Mutating a nanobody against a Bradyrhizobium transglycosylase-like protein

The nanobody in this tutorial covers a mostly helical surface on the transglycosylase-like protein with an SLT domain from Bradyrhizobium. Several helices and the loops beside them form the site, which mixes hydrophobic, polar and charged side chains. All structures and binding effects described here are inferred by computation, not observed in experiments.

Target sequence: MAGVDDIIARESAGDPNATNSRSSAGGLGQFIDSTWLDMLQRHRPDLLQGRSRADLLQLKFDPQLSKDMTAAYAADNNAVLSKAGIPITPGATYLAHFAGPQGAVNVMNADPATPVSAILDRSAITSNPFLRNMSAADLRAWADGKKSQKGTKPTQGPVPDTVPTPELGNIFAQLAPVSLPALTVPSAQPQLATPLVGSGPTFSYIPELLKRQKALS

Starting nanobody: DVQLVESGGGLVQAGGSLGLSCAASGTTLDRNTWGWYRQAPGKQREMVATSFGETYADYADSAKGRFTISRDNAKNTVYLQMNSLKPEDTAVYYCNYESAESRASGPDYWGQGTQVTVSS

The predicted pose of the binder on its target:
Amino acid sequence: MAGVDDIIARESAGDPNATNSRSSAGGLGQFIDSTWLDMLQRHRPDLLQGRSRADLLQLKFDPQLSKDMTAAYAADNNAVLSKAGIPITPGATYLAHFAGPQGAVNVMNADPATPVSAILDRSAITSNPFLRNMSAADLRAWADGKKSQKGTKPTQGPVPDTVPTPELGNIFAQLAPVSLPALTVPSAQPQLATPLVGSGPTFSYIPELLKRQKALS
Amino acid sequence: DVQLVESGGGLVQAGGSLGLSCAASGTTLDRNTWGWYRQAPGKQREMVATSFGETYADYADSAKGRFTISRDNAKNTVYLQMNSLKPEDTAVYYCNYESAESRASGPDYWGQGTQVTVSS
Repeated sequence: MAGVDDIIARESAGDPNATNSRSSAGGLGQFIDSTWLDMLQRHRPDLLQGRSRADLLQLKFDPQLSKDMTAAYAADNNAVLSKAGIPITPGATYLAHFAGPQGAVNVMNADPATPVSAILDRSAITSNPFLRNMSAADLRAWADGKKSQKGTKPTQGPVPDTVPTPELGNIFAQLAPVSLPALTVPSAQPQLATPLVGSGPTFSYIPELLKRQKALS
Repeated sequence: DVQLVESGGGLVQAGGSLGLSCAASGTTLDRNTWGWYRQAPGKQREMVATSFGETYADYADSAKGRFTISRDNAKNTVYLQMNSLKPEDTAVYYCNYESAESRASGPDYWGQGTQVTVSS
């Protein structure tokens, strides 16, 4: 889909290994961890079976899966925009990718002069400092691909936890690959070194604990 | 705004059990990610357990088999049952909630933390 390729170009420049220093955003679509896990639950619940959170999060770096999830997110978001009466344009679709569908509705409906800090959540401003001085009109123009606002997109990647090593290449060596369909299963292991900020979950296995819980009741 | 209220921390002997809870208010959390993290003195905060969706849970290796995360979506409350506690489990335990609403935000909400102390 042409809009998906545009989102990917804007978010990651087509780099399936892109990361972000101010958030957990990663991969072609630059999904943060919680959005990625929610999208897997909604659209690929089969992938949750038997995978740790670290494995699920590593899947955001699979090129085909990340592209598929970007398309699914755009479709989900466009349904919200349509229900709210917002015309579906490439800029509106990208704004919904960036700010979430409700954030996009709120920005599109705001008075053009309204500061973005009054519309989007404080954490969005903290993670994206370039928003600090934008109006709703500025953010809409930015989403349309205009680069005239102050402090264009930051070029910094995320800060993965306390980067013990830039072992992003090391993580890739542990995870085999490439061009895998739904399953780039190799991996693994431990979550990517626990970030100083949080990370998420996998299918639970609790038979032993259930036996103990039953004993307590 | 979202608030997280933790409870259940305290002092317990090694081998004992303790249950933590974290109640969120201010939104519906059924599509979001929950977690329990801990930080011992002089160490970095680490994930202990996490959950999203109806049934998904994952655990740090140090917690597997001993700890169970669970949730009650109707109460927006997440629980951590900790069994077979060891002195190295001594830490401040934090509840964490991450919204899935936006790629732009990293809206981490954290509780104030609750102390768990395991005596040998």

In the starting model, the binder's CDR1 places R31 in a salt bridge with target D38, near the like charge of target R42. In CDR2, binder F52 lies against target L37, Q41, L48 and L56, while binder Y56 and D58 hydrogen-bond to the target's backbone. CDR3 stretches from target S34 across target F98 to target N128. Each variant is built on the current lead, the best design so far, and compared with it. Mutations always refer to the binder.

The variant A100Q scores below the starting design. In CDR3, the alanine rests against target S34 and D38. Glutamine adds a hydrogen bond to D38 but leaves S34, and the binder shifts so that its E101 approaches the like charge of target D121. That repulsion, or a poorer fit for the longer side chain, may outweigh the new bond. The starting design remains the current lead.

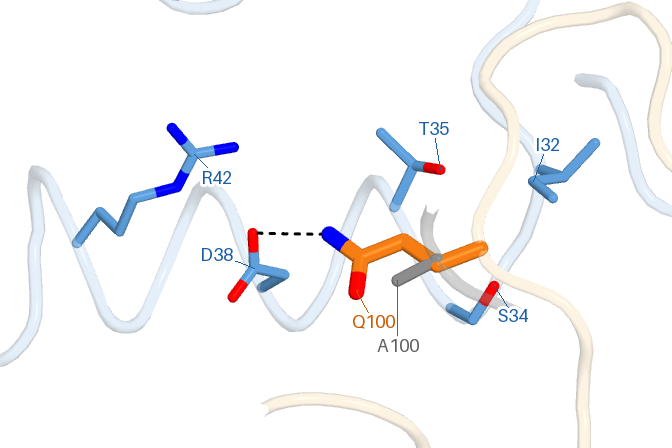
Binder mutation A100Q, with the old side chain in gray, the new one in orange, and target residues including S34 and D38 in blue. Dashes in these pictures mark polar contacts in a single prediction; the discussion ignores those that don't recur across predictions.

The pair T33V/G106A is more likely to bind than the current lead, by the model. In CDR1, threonine only grazes target S34 and L37, whereas valine, similar in size but nonpolar, settles against both. In CDR3, the glycine's backbone hydrogen bond to target S127 gives way to contact between alanine and target I32. Better hydrophobic packing is a plausible reason, though neither mutation can be credited separately. Both are carried forward.

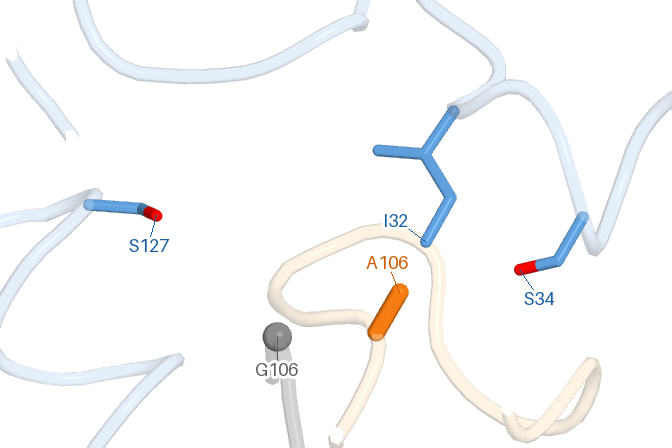
Binder mutation G106A with target I32, S34 and S127.

With A57T, the modelled interaction is essentially unchanged. Neither alanine nor threonine at this CDR2 position keeps a lasting contact with the target, which fits the outcome even though the pose moves. The mutation is not kept.

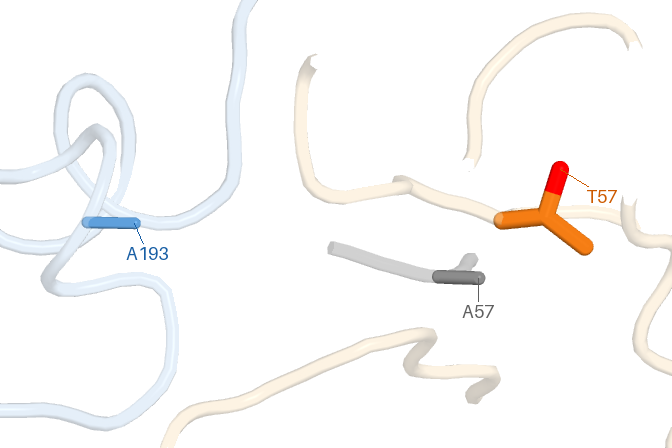
Binder mutation A57T with target A193.

G53E/R103K is strongly disfavored by the calculation. The glutamate in CDR2 leans on target Q41, which glycine hardly reaches. In CDR3, lysine preserves the arginine's salt bridge to target E11 and its packing on target Q30, H97 and F98, but drops the hydrogen bond to the Q30 backbone. Elsewhere, binder Y56 leaves target L48, and binder E101 loses its backbone hydrogen bond to target Y73. These losses may explain the decline, but the two mutations cannot be separated. Neither is kept.

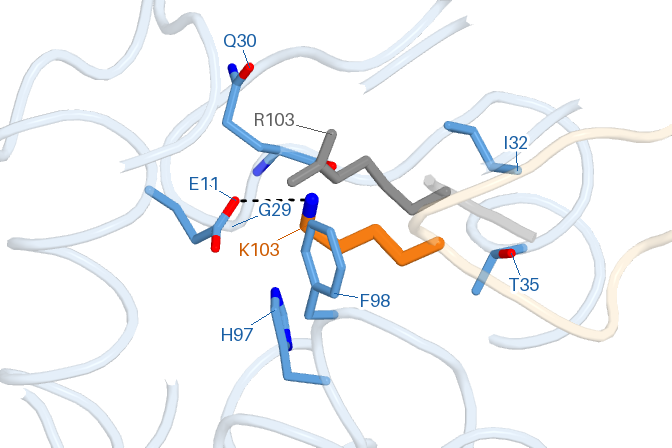
Binder mutation R103K with target E11, Q30, H97 and F98.

The variant A57I/E101L scores far below the current lead. Binder position 57 still has no stable partner on the target, and leucine at CDR3 position 101 keeps the backbone hydrogen bond to target Y73. The pose shifts, but the contacts do not explain so large a drop. The lead stays as it is.

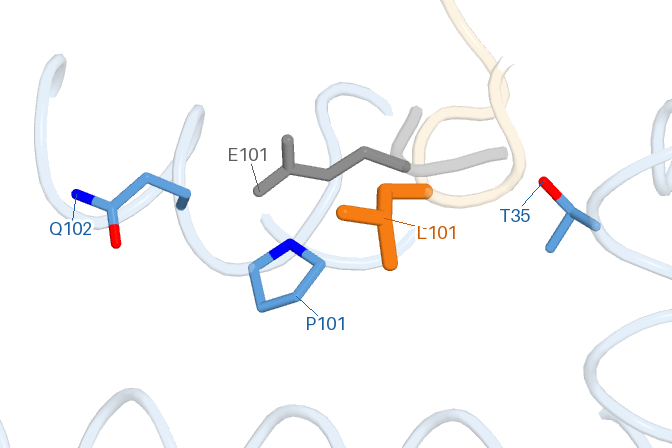
Binder mutation E101L with target T35, P101 and Q102.

R31K/Y56H is expected to hurt binding greatly. In this lead, binder R31 only brushes target D38, and lysine does the same. The visible change is in CDR2, where tyrosine lies against target L48 and L56 and hydrogen-bonds to the backbone of target R51 and R53. Histidine retains only the R51 bond and the L56 contact, and binder E101 also loses its bond to target Y73. The shorter ring probably cannot span the site, although it is not tested alone. Both mutations are discarded.

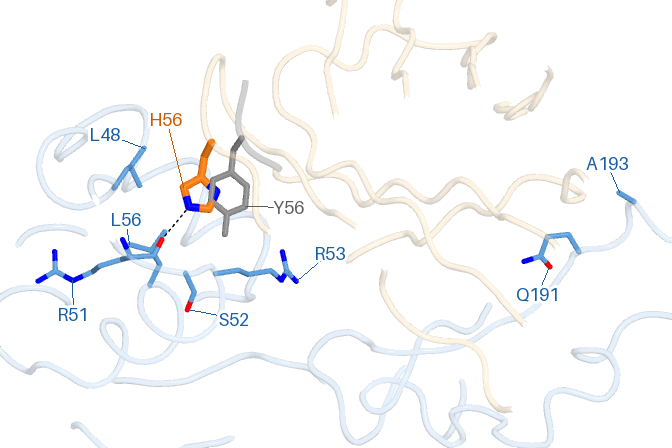
Binder mutation Y56H with target L48, R51, R53 and L56.

With R103N, the modelled interaction gets stronger. The arginine's salt bridge to target E11 disappears, along with its bond to the backbone of target Q30. Asparagine instead sits against target F31 and hydrogen-bonds to the backbone of target I32 and H97, while its own backbone pairs with that of target F98. Binder D58 also gains packing on target R53. An amide can both donate and accept hydrogen bonds, and this short one appears to suit the exposed backbone better than a long charged side chain. R103N joins T33V/G106A in the current lead.

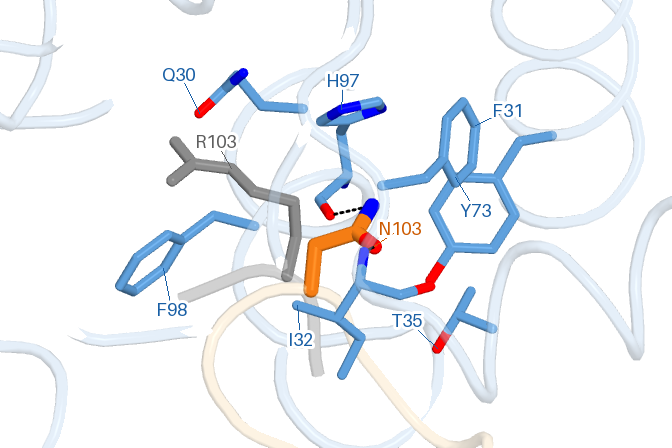
Binder mutation R103N with target F31, I32, H97 and F98.

The pair G53R/D58G is less likely to bind, by the model. The new arginine forms a salt bridge with target D38 and touches target Q41 and R42, but brings its positive charge close to that of R42. Meanwhile, glycine gives up the aspartate's packing on target S52 and R53 and its hydrogen bond to the latter's backbone. The binder adopts a different pose. Repulsion, the lost CDR2 contacts or both could be responsible, and the pair is dropped.

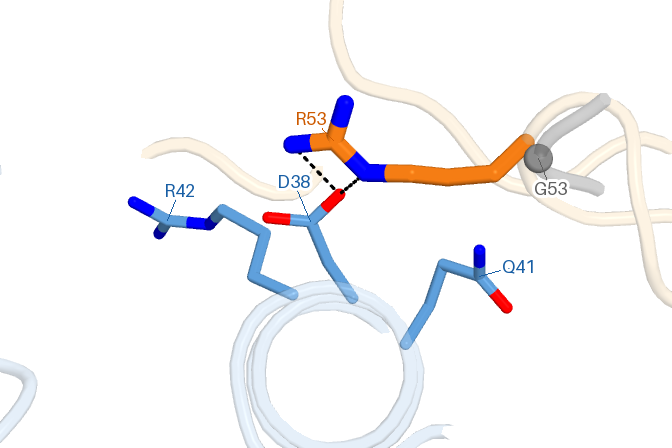
Binder mutation G53R with target D38, Q41 and R42.

V33F scores below the current lead. Phenylalanine keeps the valine's contacts with target S34 and L37 and extends to target D38, but the binder sits differently. The ring may be too bulky to fit against this helix without displacing other parts of the interface. Valine stays.

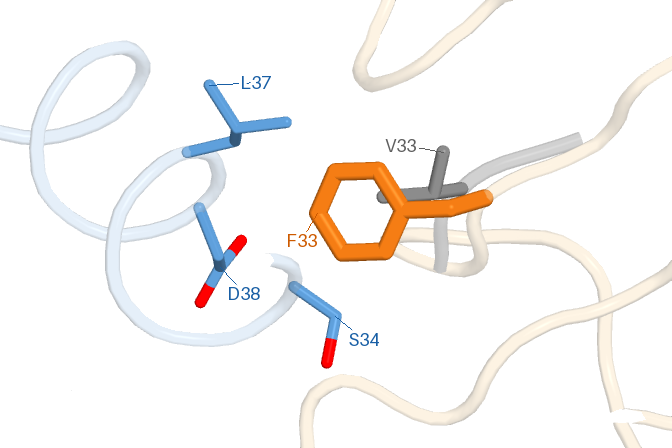
Binder mutation V33F with target S34, L37 and D38.

With V33F/A100S, the modelled interaction gets much weaker than the current lead's. Phenylalanine again adds target D38 to the valine's contacts, and serine touches target S34 and D38 just as alanine does. The drop is larger than for V33F alone, suggesting that serine carries a cost in this combination, though the contacts do not show why. Neither mutation is retained.

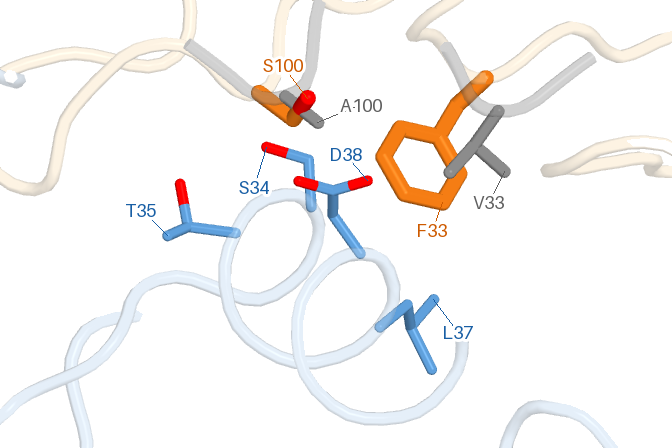
Binder mutations V33F/A100S with target S34, T35, L37 and D38.

The calculation disfavors S102F/N103R. The serine lies against target A99 and makes a backbone hydrogen bond to target T35, whereas phenylalanine only skims that area. Arginine recovers the salt bridge to target E11 and the bond to target Q30, at the price of the asparagine's bonds to target I32, H97 and F98. The pose changes too. Undoing R103N probably accounts for some of the loss, leaving the share of S102F uncertain. The lead is unchanged.

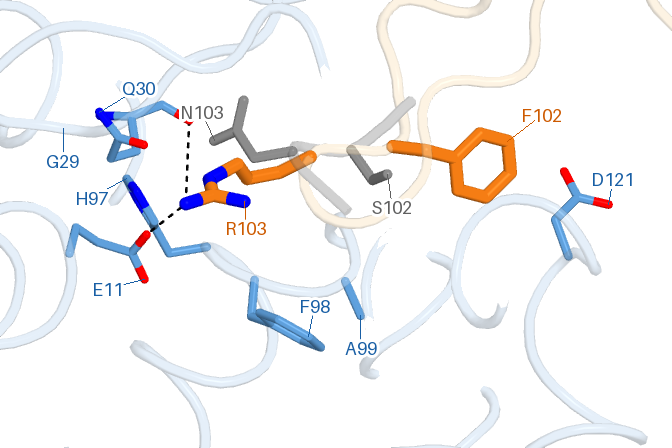
Binder mutations S102F/N103R with target E11, Q30, H97, F98 and A99.

F52Y/Y56V is far less likely to bind, by the model. Tyrosine at binder position 52 keeps target L37 and L56 but trades target Q41 and L48 for R53. Valine at binder position 56 touches only target L48, and has no hydroxyl to bond with the backbone of target R51 and R53. The binder takes another pose. The original aromatic pair seems well matched to this leucine-rich patch and its polar edge, and it stays in place.

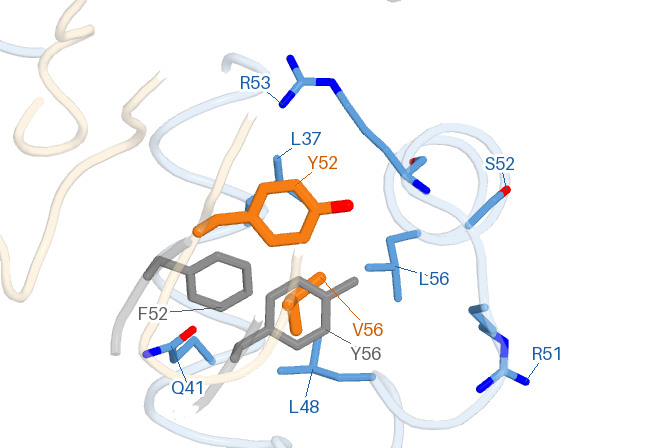
Binder mutations F52Y/Y56V with target L37, Q41, L48, R51, R53 and L56.

The variant R31K/A100S scores about level with the current lead. Here binder R31 does form its salt bridge with target D38. Lysine loses that bridge but also escapes the nearby positive charge of target R42, so the effects may cancel. Serine keeps the alanine's contacts with target S34 and D38 and appears tolerable in this setting. The pair is not carried forward.

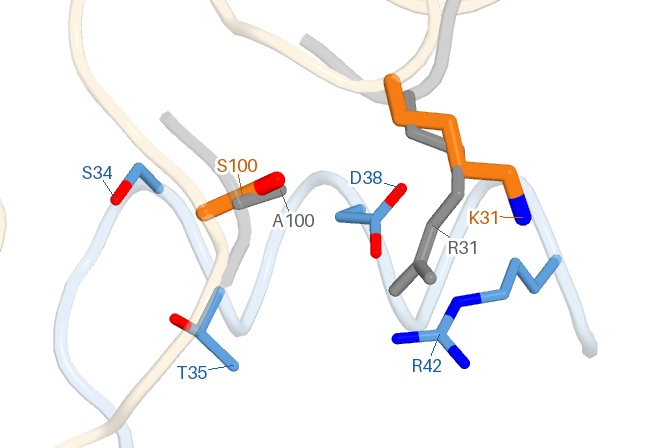
Binder mutations R31K/A100S with target S34, D38 and R42.

D30G/A104M is expected to help binding. Binder position 30, in CDR1, has no persistent target contact before or after. In CDR3, methionine keeps the alanine's packing and backbone pairing with target F98, loses a backbone hydrogen bond to target N128, and reaches target A99, L120 and A124. Filling this hydrophobic patch with a flexible nonpolar side chain is the likeliest explanation. However, the pose is different, and glycine could contribute by reshaping CDR1. Both mutations enter the current lead.

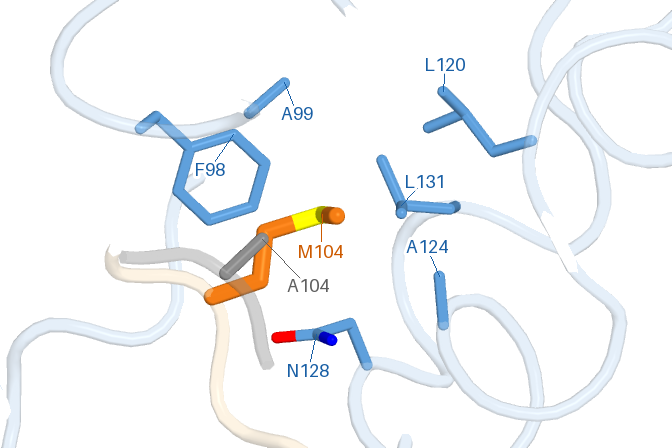
Binder mutation A104M with target F98, A99, L120 and A124.

The pair F52I/N103P is heavily disfavored by the calculation. Isoleucine holds on to target L37 and Q41 but loses the phenylalanine's contact with target L48. Proline has neither a side-chain amide nor a backbone NH, and the asparagine's bonds to target I32, H97 and F98 give way to packing on target A99 and G100. Neighboring binder S102 also lets go of target T35 and A99. A new hydrogen bond from binder S105 to target S123 apparently cannot compensate. Either mutation may contribute, and both are discarded.

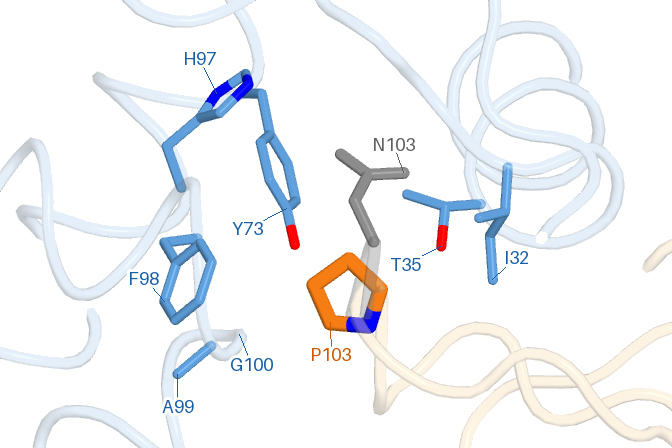
Binder mutation N103P with target I32, H97, F98, A99 and G100.

S99H/S105H leaves the modelled interaction about the same. Binder positions 99 and 105 hydrogen-bond through their backbone to target S34 and N128 respectively, and both bonds survive, which may be why the swaps are tolerated. Histidine at 105 keeps the contact with target S127 and adds packing on target S23 and N128, without a net gain for the pair. The serines stay.

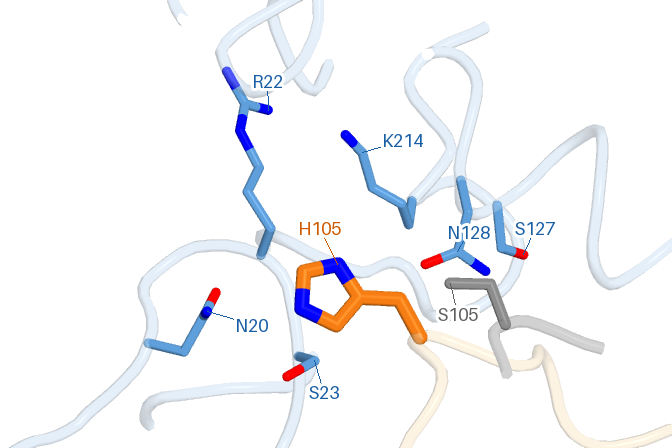
Binder mutation S105H with target S23, S127 and N128.

The best design overall carries D30G/T33V/R103N/A104M/G106A. It scores far above the starting nanobody, and its interface is predicted with confidence.

Final nanobody: DVQLVESGGGLVQAGGSLGLSCAASGTTLGRNVWGWYRQAPGKQREMVATSFGETYADYADSAKGRFTISRDNAKNTVYLQMNSLKPEDTAVYYCNYESAESNMSAPDYWGQGTQVTVSS

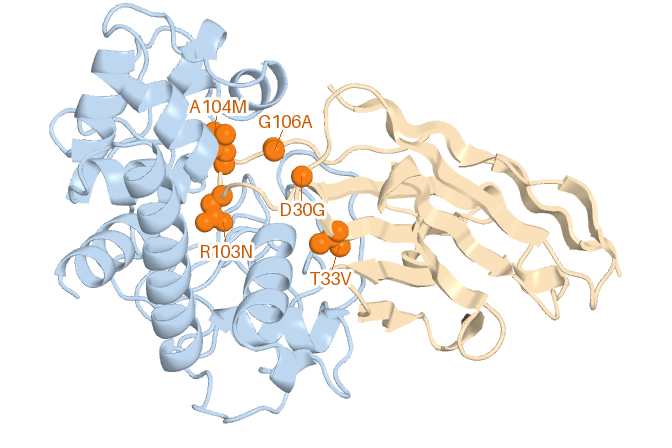
The whole final complex, with the target in pale blue, the binder in pale orange, and side chains that differ from the start as orange spheres.

Against this target, the predictions favor a CDR3 that hydrogen-bonds to exposed backbone and covers the hydrophobic surface next to it. At binder position 103, asparagine, bonding to target I32, H97 and F98, is preferred over arginine despite the lost salt bridge. At binder position 104, the favored design has a long nonpolar methionine reaching target A99, L120 and A124. Nearby it uses compact side chains: binder V33 and A100 against the helix bearing target S34, with binder S102 and A106 in the loop. The gains associated with binder V33, M104 and A106 all come from paired mutations, so their individual contributions are uncertain.

In CDR2, the predictions favor keeping binder F52 and Y56 on the target's leucine patch, with binder Y56 and D58 bonding to the backbone around target R51 and R53. They disfavor extra bulk at binder positions 33 and 100, and variants that shrink the CDR2 aromatics or put lysine or proline at binder position 103. In these models, the trade to avoid is gaining a new contact at the expense of the packing and backbone hydrogen bonds that already seat CDR2 and CDR3, unless a better-fitting set replaces them.